# Fitting a minibinder to hydroxymyristoyl-ACP dehydratase

The surface in question spans a β-strand, nearby loops and a short stretch of helix on hydroxymyristoyl-ACP dehydratase from Erwiniaceae. Every structure and outcome here comes from computer modelling, and none has been tested at the bench.

Target sequence: MKPINPLVVATTSEKVVLILEVDGQLPWFDGHFPIQPILPAVAQIDWVMHYAMHYLTVGYQFSSLVQVKFQKPLLPDTRVQLSLHWHVDSHLLTFHFEHYRQQDEAERQSISQGKIRLCPIG

Starting binder, 69 residues: ELLFYLPVLTKDGKIKEVSLSKDESIKFEDVEDVTFDGEENTVDVNLKDGRTIRFNVDDIISVHDYAVN

The two are predicted to dock like this:
Amino acid sequence: MKPINPLVVATTSEKVVLILEVDGQLPWFDGHFPIQPILPAVAQIDWVMHYAMHYLTVGYQFSSLVQVKFQKPLLPDTRVQLSLHWHVDSHLLTFHFEHYRQQDEAERQSISQGKIRLCPIG
Amino acid sequence: ELLFYLPVLTKDGKIKEVSLSKDESIKFEDVEDVTFDGEENTVDVNLKDGRTIRFNVDDIISVHDYAVN
Repeated sequence: MKPINPLVVATTSEKVVLILEVDGQLPWFDGHFPIQPILPAVAQIDWVMHYAMHYLTVGYQFSSLVQVKFQKPLLPDTRVQLSLHWHVDSHLLTFHFEHYRQQDEAERQSISQGKIRLCPIG
Repeated sequence: ELLFYLPVLTKDGKIKEVSLSKDESIKFEDVEDVTFDGEENTVDVNLKDGRTIRFNVDDIISVHDYAVN
């Protein structure tokens, strides 16, 4: 199951910033949860790895979660920003999901963030 | 009863989603964040009033499987 096509806002060899239009019809929301649909925490990590492996961490794979913080549910029918930073010397990938705001970046509300350790494929 | 679901790495190399399914008097609006620490293998529920409720992953009674590349 593929994550959505992003709008790439910025990219360098170590950083990428994406805008994601999170459609409420995506299958990750089915049954999770009927009272209040939210993107599963594991789907958030899966999206992070999908985009990181495409844009930043070629030749590396998931090893472990170092720390992950969830502050707000990621809701359907919202626009979110995903910021990724590949710390090549330490093999750490950091990520930050937040609500996208076009007017004022200083007032973005954090959804989740974390650190993932990667290891070379092979 | 809305529960927090967190990814954890199991010994078989899969990421699983754990839920805090024990009956706790914790309302969602009282929670500042939920933090997984992979080195301590702990889940901290940090409350807006400054309290922290810590669970060891081995003490959580329900686990939801999810595969990650």

The starting binder is the first running best, although it has no reliable placement on the target. Each mutant carries one or two replacements in the running best and is compared with it.

## Mutant 1

Binder leucine 2, in a loop, goes to valine, and tyrosine 66, in the helix, to arginine. Neither has known contacts. Does the pair compromise recognition of the target?

Prediction: No, recognition is about the same. The binder still has no dependable position, and the pair is dropped.

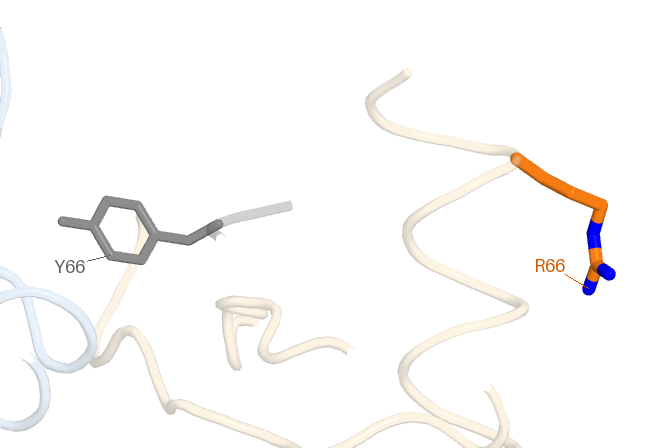
Tyrosine 66 to arginine, with the old binder overlaid on the new pose and no target residue near enough to draw; close-ups show old side chains gray, new ones orange and target residues blue. Only one of the repeated predictions is pictured each time, with dashes for its possible hydrogen bonds; the description keeps to bonds found in a majority of the models.

## Mutant 2

Binder phenylalanine 36, in the third strand and without established contacts, goes to asparagine. Is this mutant worse at binding than the running best?

Prediction: Yes, worse. Its placement is also uncertain, so contacts offer no explanation, though losing a large hydrophobic ring may matter. Phe36 stays.

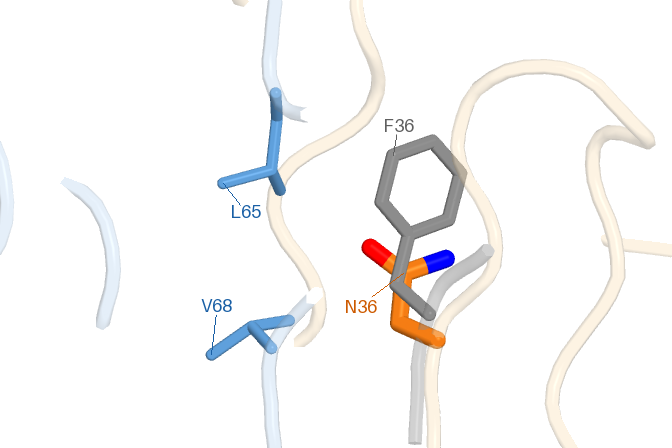
Phenylalanine 36 to asparagine, beside target Leu65 and Val68.

## Mutant 3

Binder leucine 2 goes to tryptophan, and lysine 16, in the second strand, to isoleucine. Neither has an identifiable partner. If built, would this mutant beat the running best at binding?

Prediction: Probably not; they would be even. Neither new hydrophobic side chain touches the target consistently, and neither is kept.

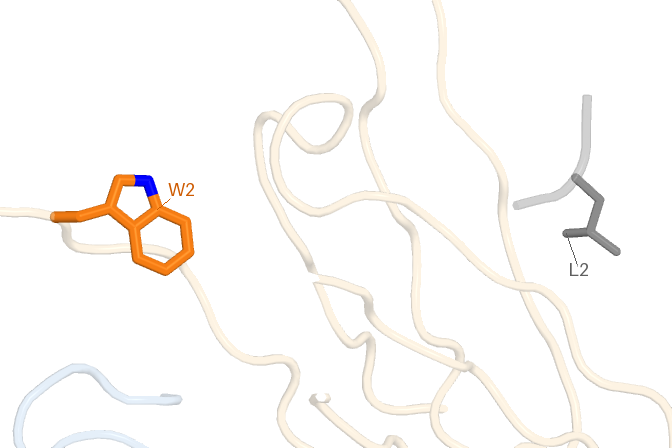
Leucine 2 to tryptophan, with the old binder overlaid on the new pose and no target residue in range.

## Mutant 4

Binder glutamate 17, in the second strand, goes to alanine, and aspartate 37, in the third, to serine. Their contacts are unknown. Would you expect this to loosen the binder's hold?

Prediction: No, the hold is essentially unchanged, and both acids stay. With the pose still unsettled, this says little about their value in a docked binder.

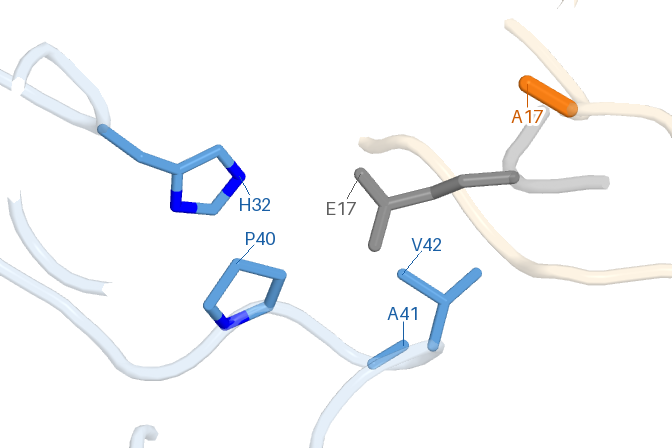
Glutamate 17 to alanine, near target His32, Pro40, Ala41 and Val42.

## Mutant 5

Binder leucine 9, in the first strand and with no assignable contacts, goes to glutamine. Does this compromise recognition?

Prediction: No, recognition improves greatly. The binder now has a defined pose, with Gln9 hydrogen bonding to the backbone of target Ser63 and Leu65 and resting against Ser64 and Leu65. An amide can satisfy exposed backbone groups as leucine cannot, which probably anchors the binder. This mutant becomes the running best.

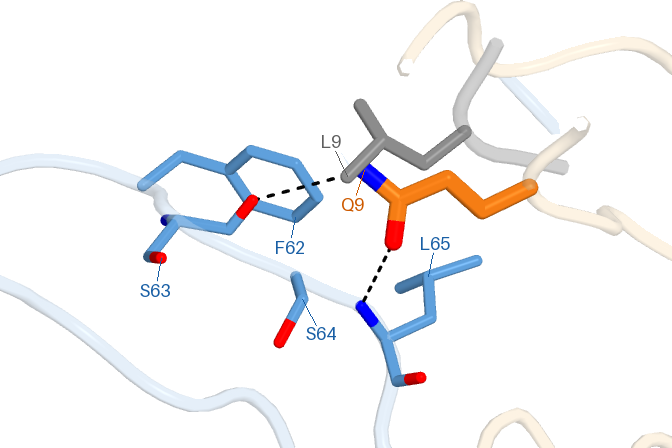
Leucine 9 to glutamine, with target Phe62, Ser63, Ser64 and Leu65.

## Mutant 6

Binder tyrosine 5 goes to tryptophan, and asparagine 69 to glutamine. Tyr5, in the first strand, lies against target Phe33 and Ile38; the terminal Asn69 has no lasting contact. Is this mutant worse at binding than the running best?

Prediction: No, they are comparable. Trp5 keeps target Ile38 but loses Phe33, Gln69 stays free, and binder Leu2 leaves target Gln36 and Pro73. The larger ring appears to offer nothing extra, and the pair is dropped.

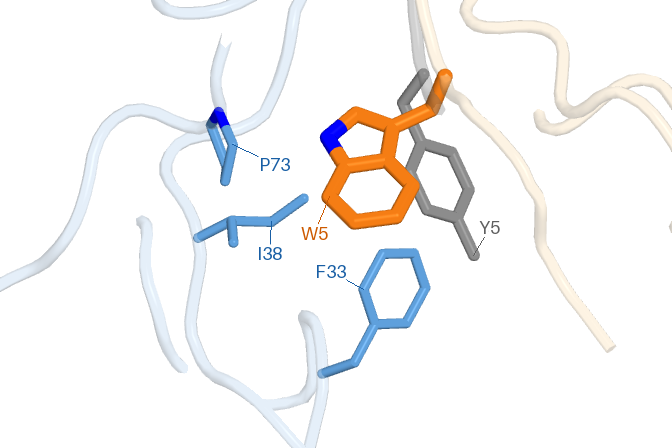
Tyrosine 5 to tryptophan, with target Phe33, Ile38 and Pro73.

## Mutant 7

Binder leucine 6 goes to phenylalanine, and glutamate 17 to asparagine. Leu6, in the first strand, meets target Phe70. Glu17 hydrogen bonds to target His32 and the backbone of Ala41, and also lies against Ala41. Would this mutant, once made, outbind the running best?

Prediction: Probably not; it would fall short. Phe6 still meets target Phe70, but Asn17 only grazes Val42. Binder Leu2, Phe4 and Pro7 lose target Pro73, Gln71 and Val68, respectively. The shorter, neutral asparagine may be unable to sustain glutamate's bonds. Neither replacement is adopted here.

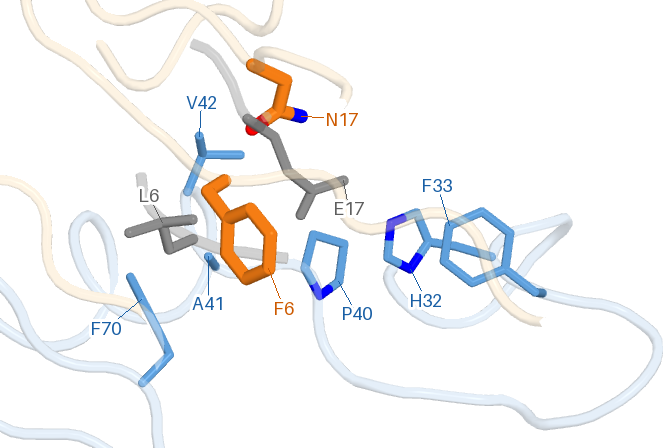
Glutamate 17 to asparagine and leucine 6 to phenylalanine, with target His32, Ala41, Val42 and Phe70.

## Mutant 8

Binder leucine 6 again goes to phenylalanine, now with proline 7 to alanine. Leu6 touches target Phe70, and Pro7 touches Ala41, Ile45, Val68 and Phe70. Should this loosen the hold?

Prediction: No, the hold tightens. Phe6 keeps target Phe70, and Ala7 retains only Ala41 and Phe70. Binder Glu17 gains target Pro40, while Leu2 loses Pro73. Aromatic packing may help, as may removing a proline from a strand, but the credit cannot be divided. Both replacements enter the running best.

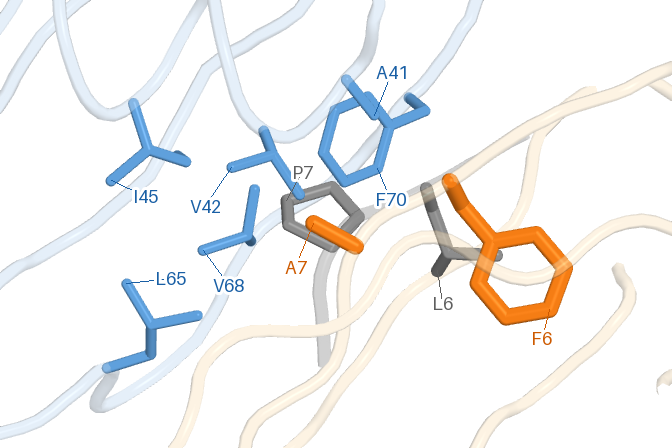
Proline 7 to alanine and leucine 6 to phenylalanine, with target Ala41, Ile45, Val68 and Phe70.

## Mutant 9

Binder phenylalanine 6 goes to serine, and glutamate 17 to alanine. Phe6 lies against target Phe70, while Glu17 bonds to His32 and the Ala41 backbone and covers Pro40 and Ala41. Is recognition compromised?

Prediction: Yes, it is. Ser6 still reaches target Phe70, but Ala17 merely brushes Val42. Binder Gln9 gains a bond to the target's Ser63 backbone, and Leu2 loses Gln36. The missing glutamate bonds and the smaller surface at position 6 could both contribute. The pair is dropped.

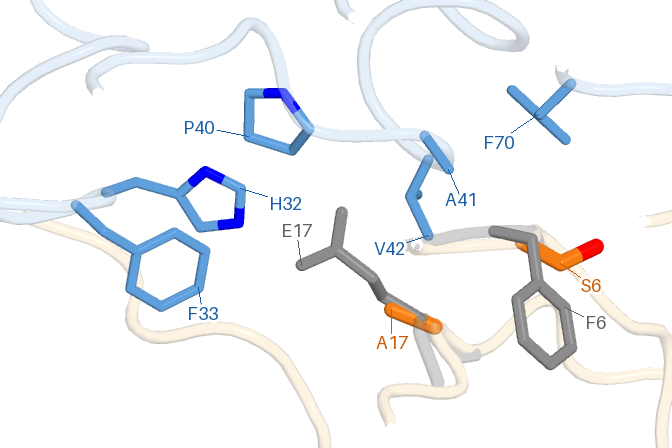
Glutamate 17 to alanine and phenylalanine 6 to serine, with target His32, Pro40, Ala41 and Phe70.

## Mutant 10

Binder phenylalanine 28, a loop residue with no persistent target contact, goes to arginine. Does this mutant bind worse than the running best?

Prediction: No, they are about level. Arg28 hydrogen bonds to the backbone of target Gln71, and binder Thr35 to target Lys69. Such bonds may do little more than replace bonds to water. Phe28 stays.

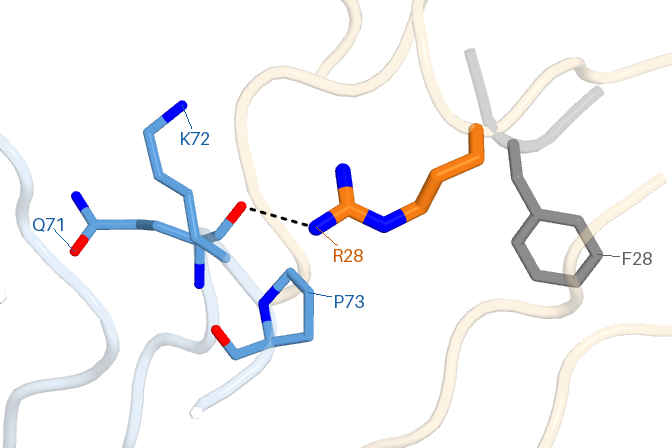
Phenylalanine 28 to arginine, with target Gln71, Lys72 and Pro73.

## Mutant 11

Binder glutamate 1 goes to aspartate, and glutamate 17 to arginine. Glu1 grazes target Ile35; Glu17 engages His32, Pro40 and Ala41. Assuming this mutant were built, would it beat the running best at binding?

Prediction: Probably not; it would fall far short. Neither new residue holds a contact, and the binder shifts, with Phe4 leaving target Phe70 and Gln71, and Ala7 leaving Ala41. A long, positive side chain seems a poor substitute for the acid at 17, although Asp1 may contribute. Both are discarded.

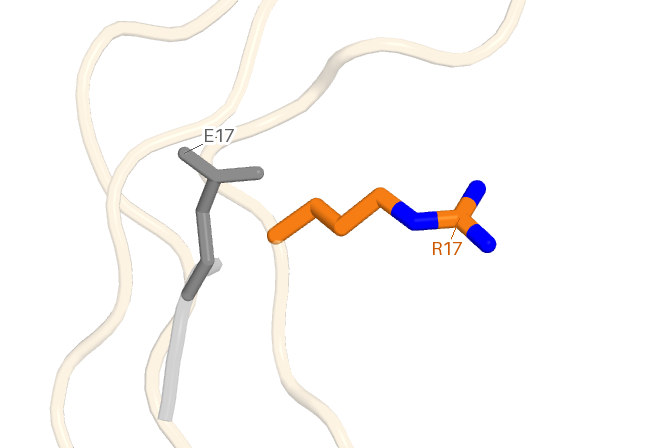
Glutamate 17 to arginine, with the old binder overlaid on the new pose and no target residue close enough to show.

## Mutant 12

Binder threonine 35 goes to methionine, and glycine 38 to leucine. Thr35, in the third strand, touches target Gln67. Gly38, in the following loop, forms a backbone-to-backbone hydrogen bond with target Val66. Would you expect a looser hold?

Prediction: Yes, much looser, and the binder can no longer be placed reliably. Leucine may not tolerate the backbone shape that glycine allows, and methionine favors strands less than threonine does. Either could disturb the pairing, and neither is kept.

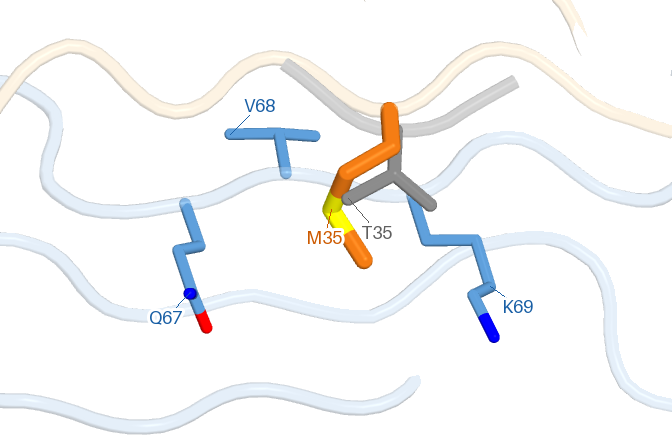
Threonine 35 to methionine, with target Gln67, Val68 and Lys69.

## Mutant 13

Binder tyrosine 5 goes to lysine, and glutamine 9 to tyrosine. Tyr5 touches target Phe33 and Ile38; Gln9 touches Ser64 and Leu65 and bonds to the latter's backbone. Does this compromise recognition?

Prediction: Yes, severely. Neither new side chain stays on the target. In a shifted pose, binder Phe4 and Phe6 lose their contacts, Phe36 meets target Phe70, and binder Asp65 reaches target Pro40 and Ala41. Removing the amide anchor and putting a charge by a hydrophobic patch are both plausible causes. The pair is dropped.

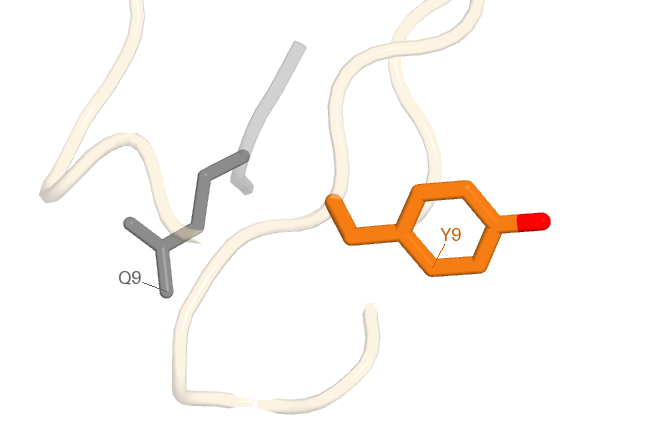
Glutamine 9 to tyrosine, with the old binder overlaid on the new pose and no target residue within drawing distance.

## Mutant 14

Binder valine 8, in the first strand, goes to asparagine. Val8 only skims target Leu65. Is this mutant a worse binder than the running best?

Prediction: Yes, far worse. Asn8 skims target Leu65 too. Binder Tyr5 gains target His32, Gln9 gains a bond to the Ser63 backbone, and Leu2 loses Gln36. These changes hardly explain the drop; valine may instead support the strand that presents its neighbors. Val8 stays.

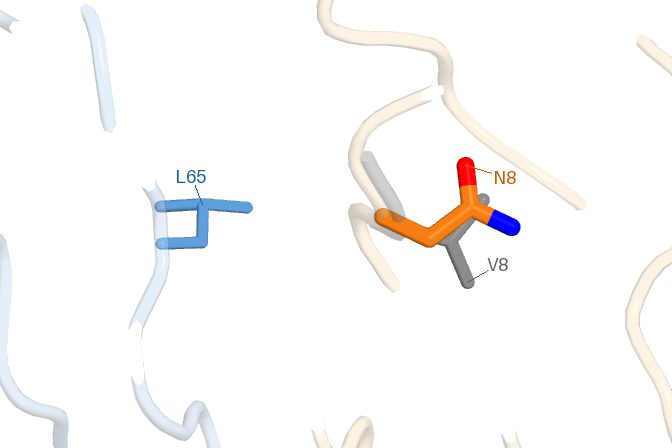
Valine 8 to asparagine, beside target Leu65.

## Mutant 15

Binder phenylalanine 36 goes to isoleucine. Phe36 rests on target Leu65 and pairs with Val68 through the backbone. If made, would this mutant bind better than the running best?

Prediction: Probably not; it would trail by a wide margin. Ile36 keeps the pairing but trades target Leu65 for Phe70. Binder Glu39 gains target Val66, and Leu2 loses Gln36. Since asparagine also fared worse here, the ring's size and shape seem to matter beyond hydrophobicity alone. Phe36 stays.

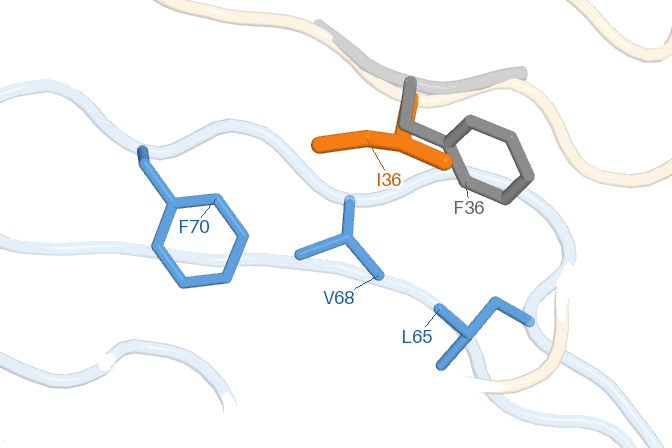
Phenylalanine 36 to isoleucine, with target Leu65, Val68 and Phe70.

## Mutant 16

Binder glutamate 32 goes to glycine, and valine 34 to threonine, both in the third strand. Glu32 brushes target Gln71, and Val34 pairs with the Phe70 backbone. Would this loosen the hold?

Prediction: Yes, it loosens. Thr34 preserves the pairing, and Gly32 lightly touches target Phe70 and Gln71, so the contacts reveal little. A flexible glycine or a more polar residue at 34 might destabilize the strand. Neither is retained.

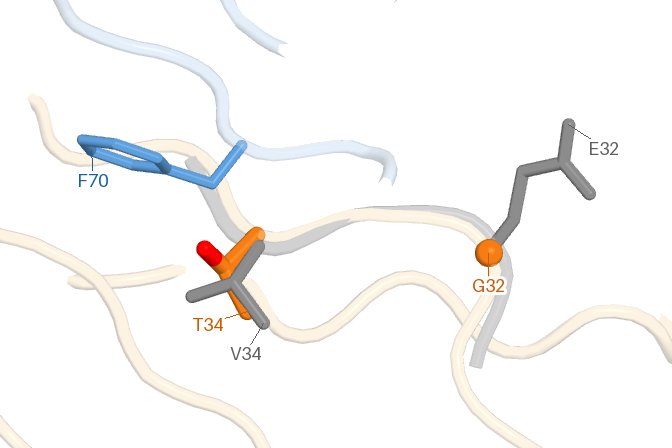
Valine 34 to threonine and glutamate 32 to glycine, near target Phe70.

## Mutant 17

Binder leucine 3 goes to aspartate, and tyrosine 5 to isoleucine. Leu3, in a loop, has no regular partner, while Tyr5 lies on target Phe33 and Ile38. Does the pair compromise recognition?

Prediction: No, recognition improves. Asp3 just reaches target Phe33 and Ile38, and Ile5 packs against both and adds Pro40. Compact isoleucine may fit this patch better, and aspartate may suit an exposed loop, but their effects are not separated. Both enter the running best.

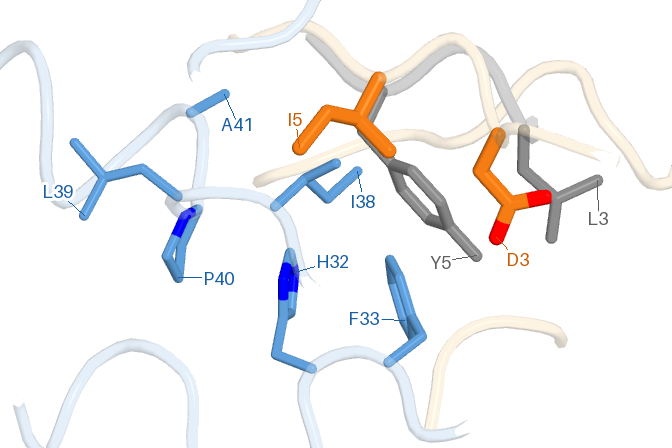
Tyrosine 5 to isoleucine and leucine 3 to aspartate, with target Phe33, Ile38 and Pro40.

## The best design

Mutant 17 is the best overall, with a confidently modelled interface and predicted binding far better than the start. It carries leucine 3 to aspartate, tyrosine 5 to isoleucine, leucine 6 to phenylalanine, proline 7 to alanine and leucine 9 to glutamine.

Final sequence: ELDFIFAVQTKDGKIKEVSLSKDESIKFEDVEDVTFDGEENTVDVNLKDGRTIRFNVDDIISVHDYAVN

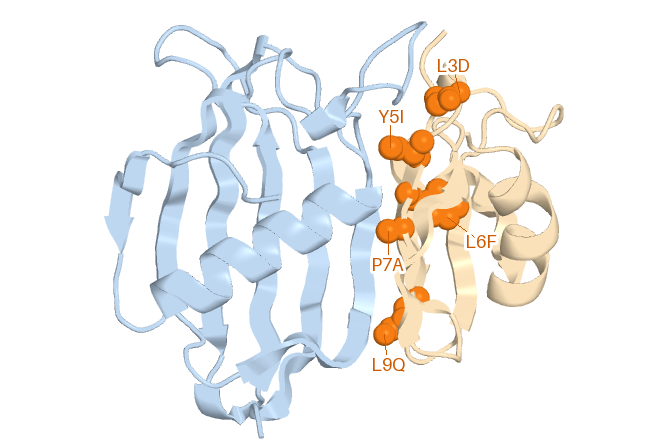
The whole final complex, with the target pale blue, the binder pale orange and side chains that differ from the start as orange spheres.

## What this target wants

The predictions favor a binder that pairs with the target's strand, joining the backbones of binder Val34, Phe36 and Gly38 to target Phe70, Val68 and Val66. They also favor polar anchors: glutamine at binder position 9 for the backbone of target Leu65, and glutamate at 17 for target His32 and the Ala41 backbone.

Hydrophobic packing completes the modelled interface. Binder Phe36 covers target Leu65, Ile5 covers Phe33, Ile38 and Pro40, and Phe4, Phe6 and the small Ala7 gather around Phe70. Binder Ile15, never varied, meets target Val42, Phe62 and Leu65.

The predictions argue against replacing binder Phe36 with asparagine or isoleucine, or Val8 with asparagine. With less certainty, because the replacements came in pairs, they discourage losing either polar anchor, placing lysine at 5, or disturbing the third strand and Gly38. Extra hydrogen bonds at the rim, as with arginine at 28, bring no clear predicted gain.